# Substitutions in a nanobody against a TetR family regulator

The target is a TetR family transcriptional regulator from Burkholderiaceae.

Target sequence: MKTYNPESAPEPEAWLELDEQERIVLVEAWHRAAHIKLPNVTAHAAFHTIVENQIALNLEPVVRAMHRLTTAGLTRHDAIHAIASVVAEHVFDVLNTGKRDDTDASQARYLAAVERLTAATWRESGD

Starting nanobody, numbered sequentially along the chain: DVQLVESGGGLVQPGGSLRLSCAASESLSITDLLAWYRQGPGEQRELVAVIIGEDFPLYADSVKGRFTISRDNAKNMVYLLMSNLRPEDTAVYYCNRMWGSPWGQGTQVTVSS

Structure prediction before any mutation:
């Protein structure tokens, strides 16, 4: 895979054959070339890449959310950003709470948050 | 499924250091959120550190500045360098994907004066 464009879904097998760092570099390069202003483009690219990985692995709550969001009028890129915000929020919440947690319960909370995500909630959360 | 085998634990005095290692059964190029967890006596596992790719580590507040997570994808290895260890860091340490299973046996770290 030579280039990446978030508006064109990468072929799942080709995407998953890349090293994880190579995927992040491709995503970051696209954001820089698109001149998207971000407080931390590297962190954004990392979370964006996680969503693309989950799509390529056919993680059903994520696939359903992508369909729901794009049907509601979001571009593929904006739909990925909406889900990436849920990933980032979940990771930071787990790391920053003092609450001990079961990994199965943590996954269930992440997937439930993805299932609750709509275009309306994304637009309200701060665009 | 990726199987992960932990090693490098031991008994150390407070203020000491240890380096934990985690060997993966498959290429880490397909693993997106590699993490170290720990489980103290009678407690549930807690997330300690996570790394995305080779360049983006994140830490729990309780270990930030003392622990360093890293990964070497060419060797299929994940590491946790623990410095300035405290008795509260006593636990069995596990590596896994953040939402992955199964768990390995873990490696015991005991910090005692």
């Amino acid at each position: 895979m030579k280039t990446y464009n978030p508006e064109s879904a990468p072929e799942p097998e080709a995407w998953l054959e890349l090293d994880e760092q190579e995927r992040i570099v491709l995503v970051e390069a696209w954001h820089r070339a698109a001149h998207i202003k971000l407080p931390n483009v590297t962190a954004h690219a990392a979370f964006h890449t996680i969503v693309e990985n989950q799509i390529a692995l056919n993680l059903e709550p994520v696939v359903r959310a992508m369909h729901r969001l794009t049907t509601a009028g979001l571009t593929r890129h904006d739909a990925i950003h909406a889900i990436a915000s849920v990933v980032a929020e979940h990771v930071f919440d787990v790391l920053n709470t003092g609450k001990r947690d079961d990994t199965d319960a943590s996954q269930a909370r992440y997937l439930a948050a993805v299932e609750r995500l709509t275009a309306a909630t994304w637009r309200e959360s701060g665009d | 499924d990726v199987q992960l085998v932990e090693s490098g634990g031991g008994l150390v005095q407070p203020g000491g250091s240890l380096r934990l290692s985690c060997a993966a059964s498959e290429s880490l190029s397909i693993t997106d959120l590699l993490a170290w967890y720990r489980q103290g006596p009678g407690e549930q596992r807690e997330l300690v550190a996570v790394i995305i790719g080779e360049d983006f580590p994140l830490y729990a507040d309780s270990v930030k500045g003392r622990f360093t997570i890293s990964r070497d994808n060419a060797k299929n290895m994940v590491y946790l360098l623990m410095s300035n260890l405290r008795p509260e860091d006593t636990a069995v340490y596990y590596c896994n994907r953040m939402w992955g299973s199964p768990w390995g046996q873990g490696t015991q770290v005991t910090v005692s004066s």

All structures and binding outcomes here are predictions from modeled interfaces, not measurements.

## I52N + Y59S

In the starting nanobody, the first parent, CDR2 residue Ile52 packs against target Ala46, Phe47 and Ile50, while Tyr59 grazes target Leu95. Predicted annotation for I52N + Y59S: strongly affinity-reducing. No reliable binding arrangement emerges. A polar amide plausibly suits this nonpolar patch poorly, although either substitution could be responsible.

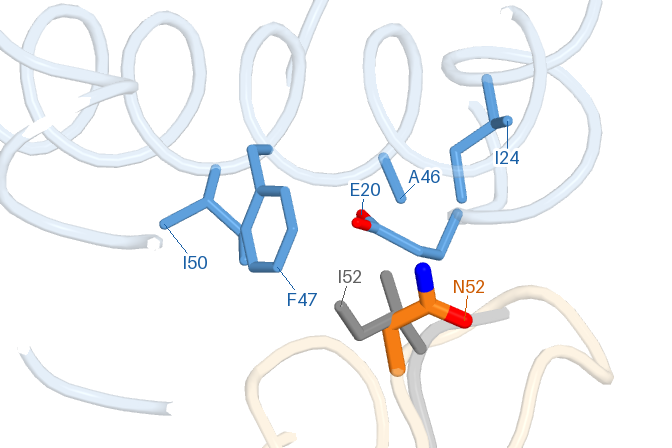
I52N, with the old side chain gray, the new one orange, and target residues including Ala46, Phe47 and Ile50 blue. Each close-up shows one of several predicted models, with close polar atoms joined by dashes; the discussion ignores those that don't recur across predictions.

## L58T

Leu58 of CDR2 rests on target Phe92 and Leu95. The L58T variant is predicted to bind far less avidly than the parent, and its position on the target is uncertain. Threonine is shorter and partly polar, so it probably cannot cover these hydrophobic helix residues as leucine does.

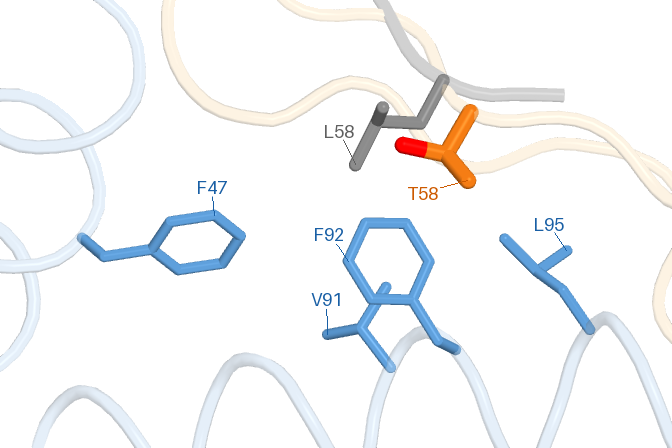
L58T beside target Phe47, Val91, Phe92 and Leu95.

## I52V

This substitution trims one carbon from nanobody Ile52, which contacts target Ala46, Phe47 and Ile50. Predicted affinity stays about level, and the parent is retained.

Val52 keeps target Ala46 and Phe47 but loses Ile50. Elsewhere, nanobody Thr31 gains packing against target Asn53, and nanobody Glu54 trades its backbone hydrogen bond to target Gln21 for packing. Nanobody Ser29 loses a backbone hydrogen bond to target Arg23, and framework Glu43 loses its salt bridge to target Arg100. A smaller aliphatic residue apparently preserves enough hydrophobic contact.

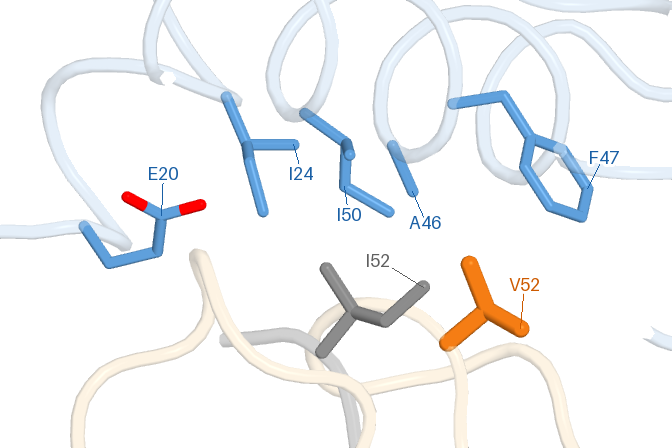
I52V beside target Ala46, Phe47 and Ile50.

## L58N + Y59H

Nanobody Leu58 covers target Phe92 and Leu95, and its neighbor Tyr59 just reaches Leu95. Predicted annotation for L58N + Y59H: strongly affinity-reducing. The new contacts cannot be assigned with confidence. As with L58T, a polar residue at position 58 could account for the loss, but His59 may contribute.

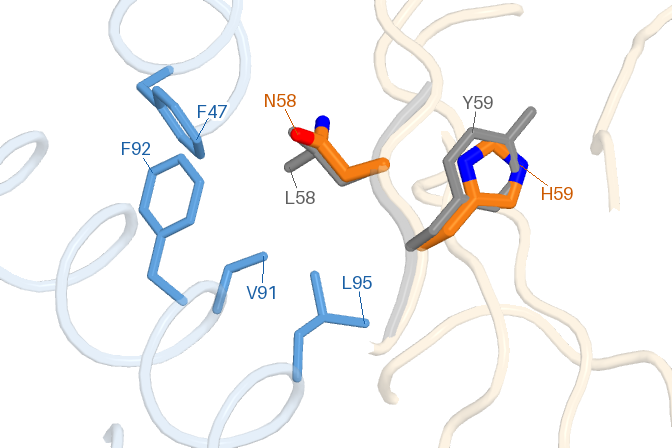
L58N + Y59H, overlaid on the parent's pose, near target Phe92 and Leu95.

## G53S + W99V

Gly53 of CDR2 lightly contacts target Glu20, Gln21 and Ile24, while Trp99 of CDR3 lies against target His90, Gln107 and Tyr110. The variant is expected to bind much less avidly than the parent, and it yields no dependable complex. Valine may leave the broad tryptophan site underfilled, serine may crowd its surroundings, or both.

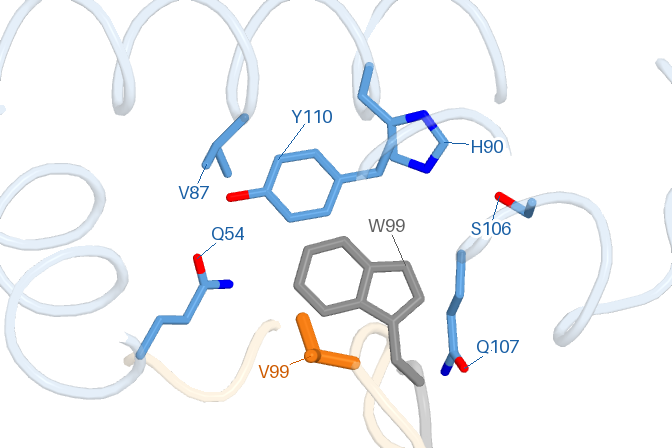
W99V beside target His90, Gln107 and Tyr110.

## S29N + L33H

In CDR1, Ser29 makes backbone hydrogen bonds with target Glu20 and Arg23, and nanobody Leu33 meets target Ile50. For S29N + L33H, predicted affinity falls sharply, and the binding geometry is unresolved. Backbone bonds need no particular side chain, so suspicion rests more on the polar histidine ring near Ile50, though the pair does not isolate it.

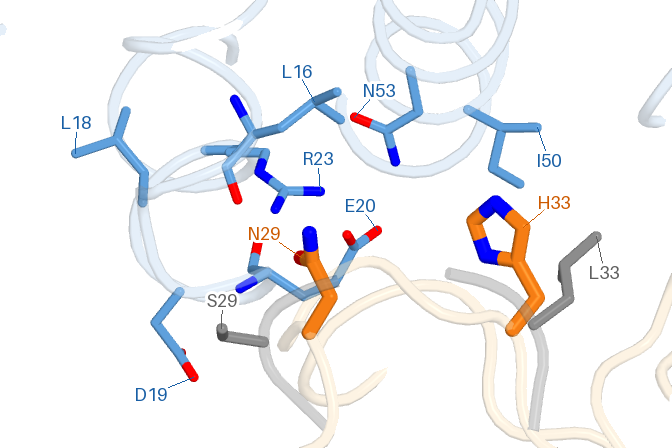
S29N + L33H, overlaid on the parent's pose, near target Glu20, Arg23 and Ile50.

## L33Y

Tyrosine replaces nanobody Leu33, which packs against target Ile50. Predicted annotation for L33Y: strongly affinity-reducing. Without a trustworthy structure the cause remains open: the ring may be too bulky, or its hydroxyl may be costly to bury.

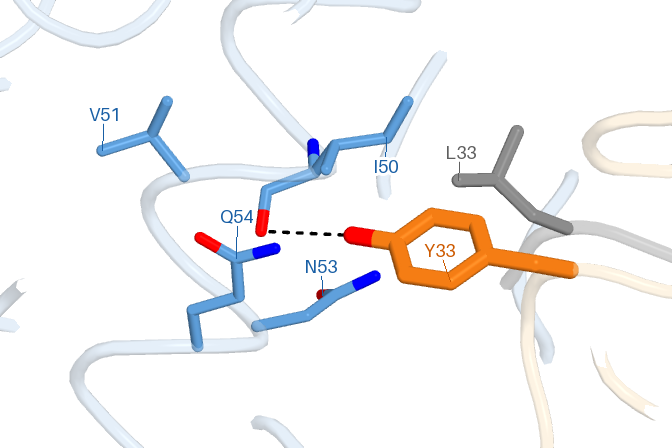
L33Y beside target Ile50, Asn53 and Gln54.

## L33F

Phenylalanine offers a ring without a hydroxyl where nanobody Leu33 meets target Ile50. The L33F variant is predicted to bind far less avidly than the parent and cannot be placed reliably. Since both aromatic residues fare poorly, ring size or shape is a likelier problem than polarity alone.

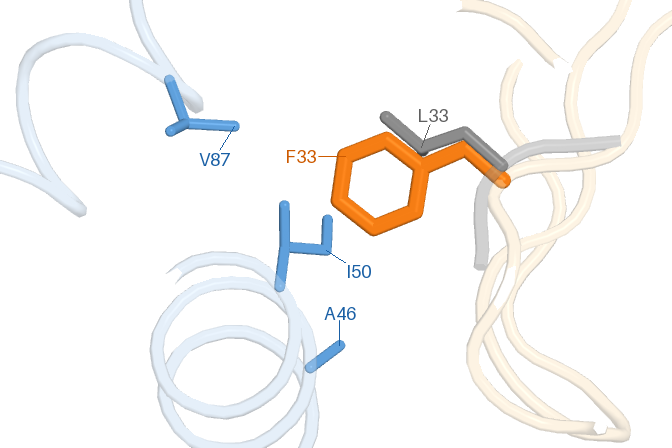
L33F, overlaid on the parent's pose, near target Ala46, Ile50 and Val87.

## W99G

Glycine removes the whole side chain of nanobody Trp99, which spans target His90, Gln107 and Tyr110. Computed affinity falls steeply relative to the parent, with no well-defined complex. Loss of the indole's packing surface is the likely cause, perhaps compounded by a more flexible CDR3.

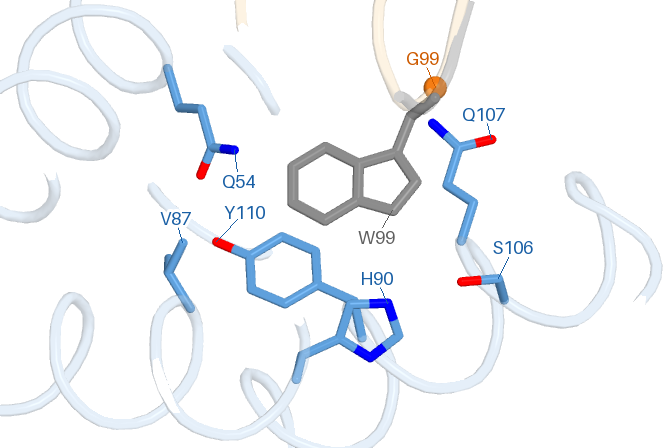
W99G, overlaid on the parent's pose, near target His90, Gln107 and Tyr110.

## D55E + W99N

Nanobody Asp55 packs against and hydrogen-bonds to target Gln21, while nanobody Trp99 contacts target His90, Gln107 and Tyr110. Predicted annotation for D55E + W99N: strongly affinity-reducing. The resulting contacts are uncertain. Exchanging the indole for a small amide could suffice, given W99G, but an effect of the longer acid cannot be excluded.

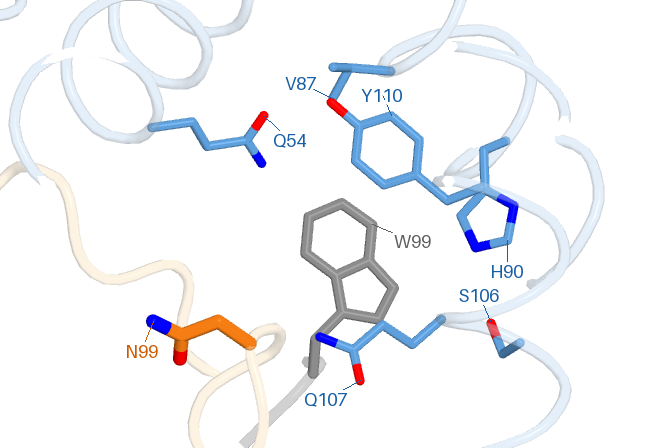
W99N, overlaid on the parent's pose, near target His90, Gln107 and Tyr110.

## I52W + F56M

Nanobody Ile52 and Phe56 share target Ala46 and Phe47, and also reach target Ile50 and Ala43, respectively. The variant is expected to bind much less avidly than the parent, and no convincing arrangement appears. Both replacements are hydrophobic, which suggests a problem of shape: tryptophan may overfill the site, or flexible methionine may pack poorly.

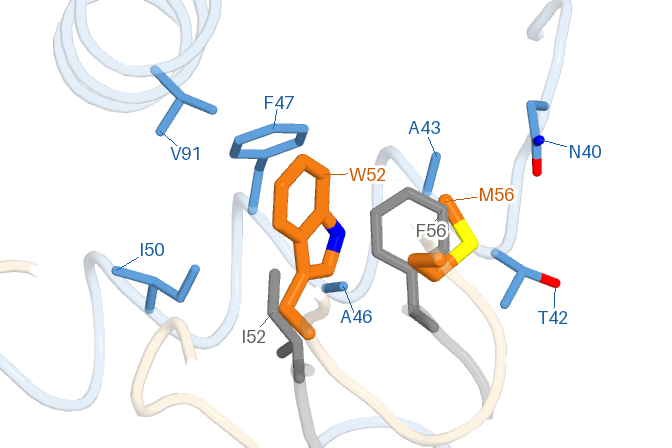
I52W + F56M beside target Ala43, Ala46, Phe47 and Ile50.

## I52K + Y59H

Lysine replaces nanobody Ile52 against target Ala46, Phe47 and Ile50, and histidine replaces nanobody Tyr59 at the edge of target Leu95. Predicted affinity falls far below the parent's, leaving the bound geometry unclear. Burying a charge on nonpolar residues is probably costly, although Y59H again confounds the comparison.

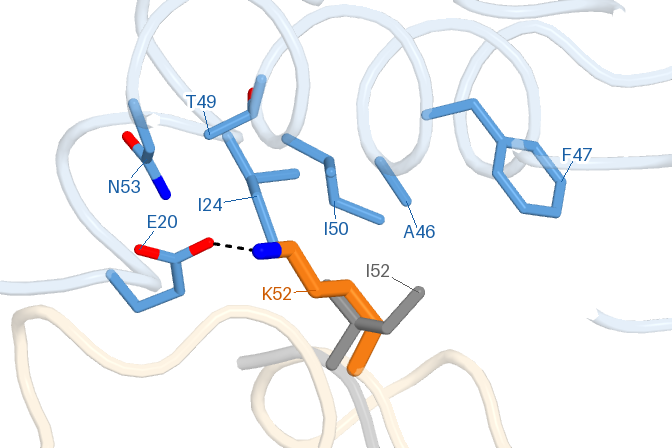
I52K beside target Ala46, Phe47 and Ile50.

## M98F

Met98 of CDR3 sits against target Val91 and Val94. Predicted annotation for M98F: affinity-enhancing. This variant becomes the parent.

Phe98 retains both valine contacts and adds target His90. The flat, rigid ring probably covers this helix face more fully than methionine does, with less flexibility to lose on binding.

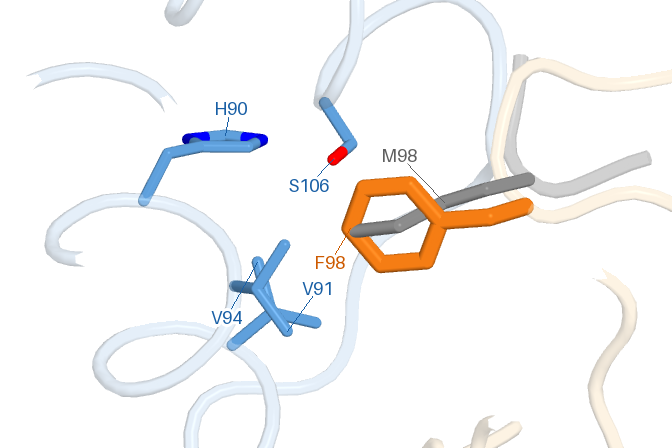
M98F beside target His90, Val91 and Val94.

## F98W

Tryptophan enlarges the ring of nanobody Phe98, which contacts target His90, Val91 and Val94. The F98W variant is predicted to bind far less avidly than the new parent and has no dependable placement. The site appears to have a size limit, accommodating a phenyl ring but not an indole.

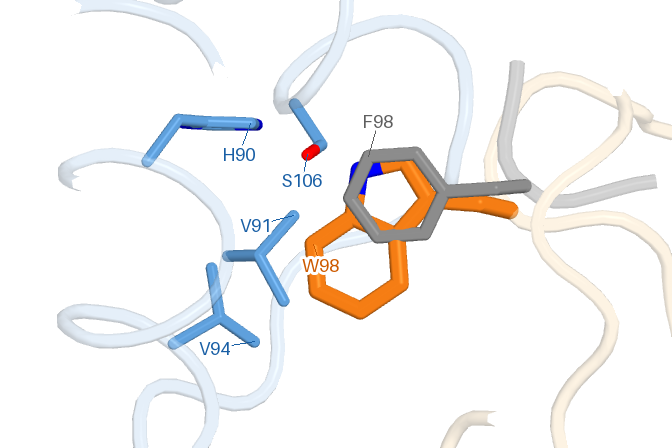
F98W beside target His90, Val91 and Val94.

## W99L

Leucine puts an aliphatic side chain where nanobody Trp99 meets target His90, Gln107 and Tyr110. Modeled affinity falls sharply relative to the parent, and no firm contacts can be assigned. Hydrophobicity alone seems insufficient here, perhaps because leucine lacks the indole's reach and flat face.

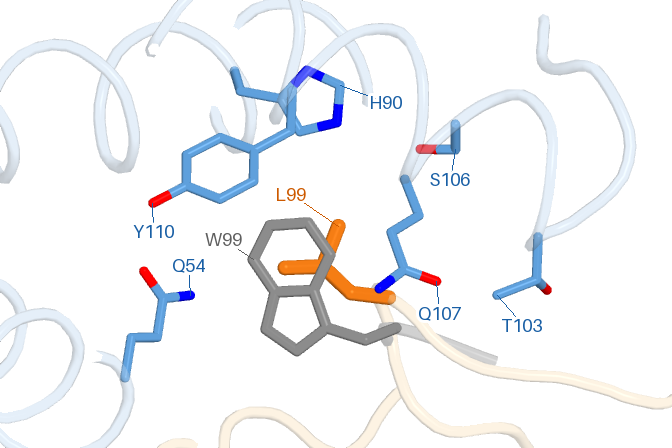
W99L beside target His90, Gln107 and Tyr110.

## I30S

Ile30 of CDR1 only brushes target Leu16 and Arg23. Predicted annotation for I30S: affinity-enhancing. The substitution joins M98F in the parent.

Ser30 makes a backbone hydrogen bond to target Arg23. Nanobody Ser29 gains a hydrogen bond to target Asp19 as framework Asn73 loses its own, and nanobody Asp32 and Glu54 gain packing against target Glu20 and Gln21, respectively. Replacing a little-used hydrophobic group with a small polar one may let CDR1 settle against this charged stretch.

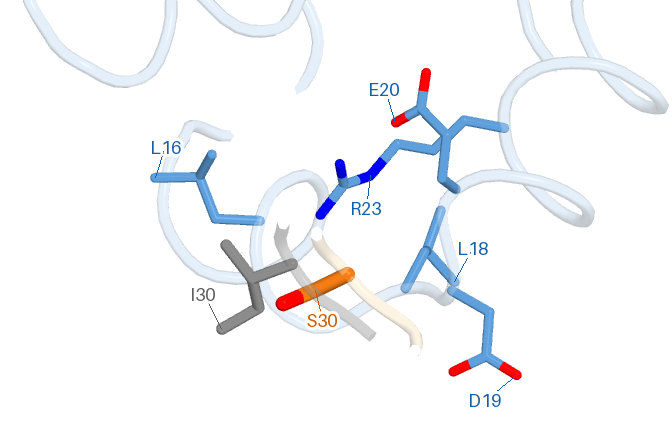
I30S beside target Leu16, Asp19, Glu20 and Arg23.

## W99I

In this parent, Trp99 packs against target His90, Gln107 and Tyr110 and also makes a backbone hydrogen bond to Gln107. The W99I variant is expected to bind much less avidly, and its orientation is uncertain. Like leucine, isoleucine is presumably too compact to bridge these residues.

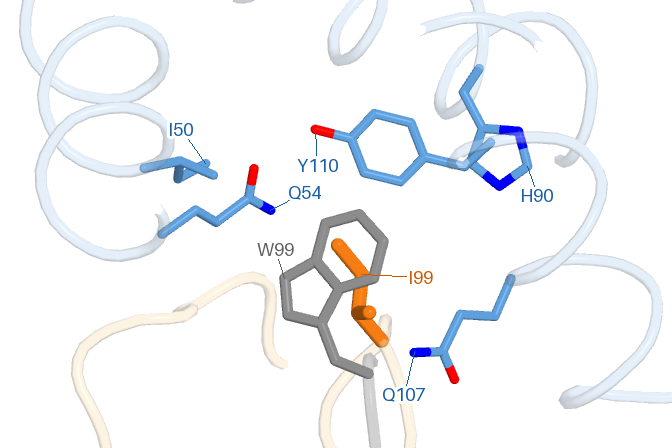
W99I beside target His90, Gln107 and Tyr110.

## D55S

Serine removes the charge of nanobody Asp55, which hydrogen-bonds to target Gln21. Predicted affinity stays about level, so the parent keeps aspartate. Ser55 also hydrogen-bonds to Gln21 and adds a backbone bond to it, suggesting that this contact does not require a negative charge.

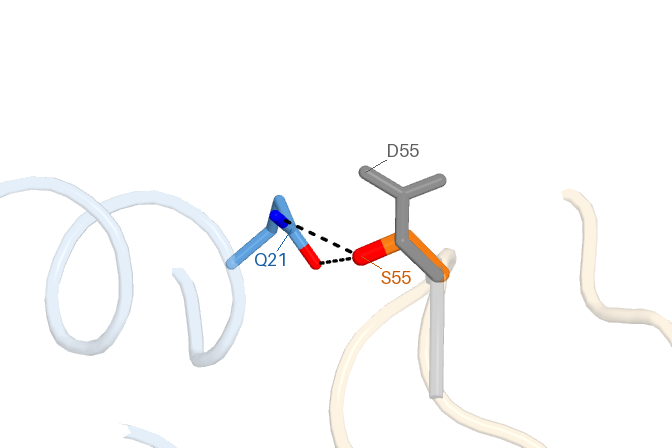
D55S beside target Gln21.

## L33I + F56L

Nanobody Leu33 contacts target Ile50, and nanobody Phe56 covers target Ala43, Ala46 and Phe47. Predicted annotation for L33I + F56L: affinity-enhancing. Both substitutions are carried forward.

Ile33 still meets target Ile50, whereas Leu56 keeps only target Ala43, and nanobody Ile52 loses target Ala46 and Ile50. These reduced contacts do not explain the gain. The aliphatic pair may fit with less strain, but neither substitution can be credited separately.

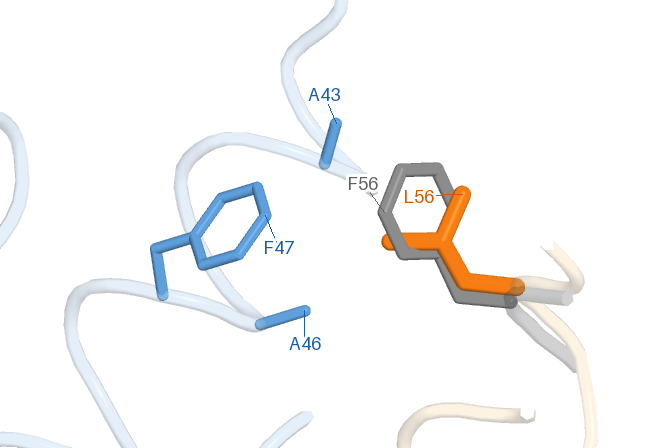
F56L beside target Ala43, Ala46 and Phe47.

## I30S + L33I + F56L + M98F

The best design overall combines these substitutions. It has a confidently modeled interface and is predicted to bind far better than the starting nanobody.

Final sequence: DVQLVESGGGLVQPGGSLRLSCAASESLSSTDILAWYRQGPGEQRELVAVIIGEDLPLYADSVKGRFTISRDNAKNMVYLLMSNLRPEDTAVYYCNRFWGSPWGQGTQVTVSS

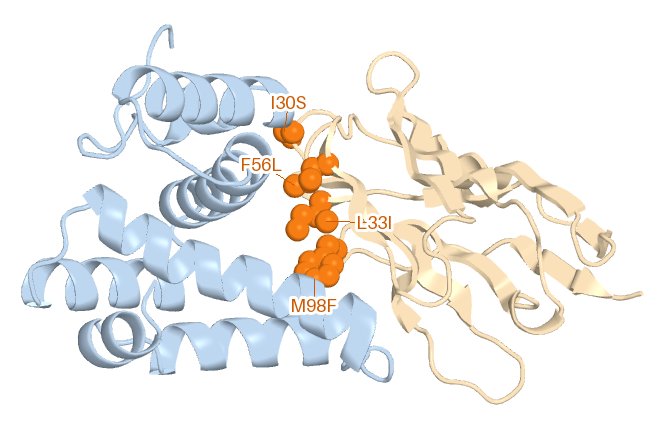
The final complex, with the target pale blue, the nanobody pale orange, and the side chains changed by I30S + L33I + F56L + M98F as orange spheres.

## What the target wants from a binder

The predictions favor closely sized hydrophobic side chains against the target's helices. In CDR3, they favor Phe98 on target His90, Val91 and Val94, and Trp99 across target His90, Gln107 and Tyr110. In CDR2, they favor Leu58 on target Phe92 and Leu95. Along the target helix from Ala43 to Ile50, branched aliphatic nanobody residues do best: Ile33 paired with Leu56, and Ile52, where valine is comparable in the starting design.

Around target Asp19, Glu20, Gln21 and Arg23, the predictions favor polar nanobody residues and backbone hydrogen bonds, with Ser29 retained, serine at position 30, and aspartate or serine at 55. Framework Glu46 forms a salt bridge with target Lys99 in the final model, and framework Leu47, Ala60 and Trp103 add packing, though no variant tests these positions.

The predictions argue against aromatic rings at nanobody position 33, a short polar residue at 58, tryptophan at 98 and smaller residues at 99. Polar, charged or very bulky residues at 52 also look unfavorable, although that evidence comes only from paired substitutions.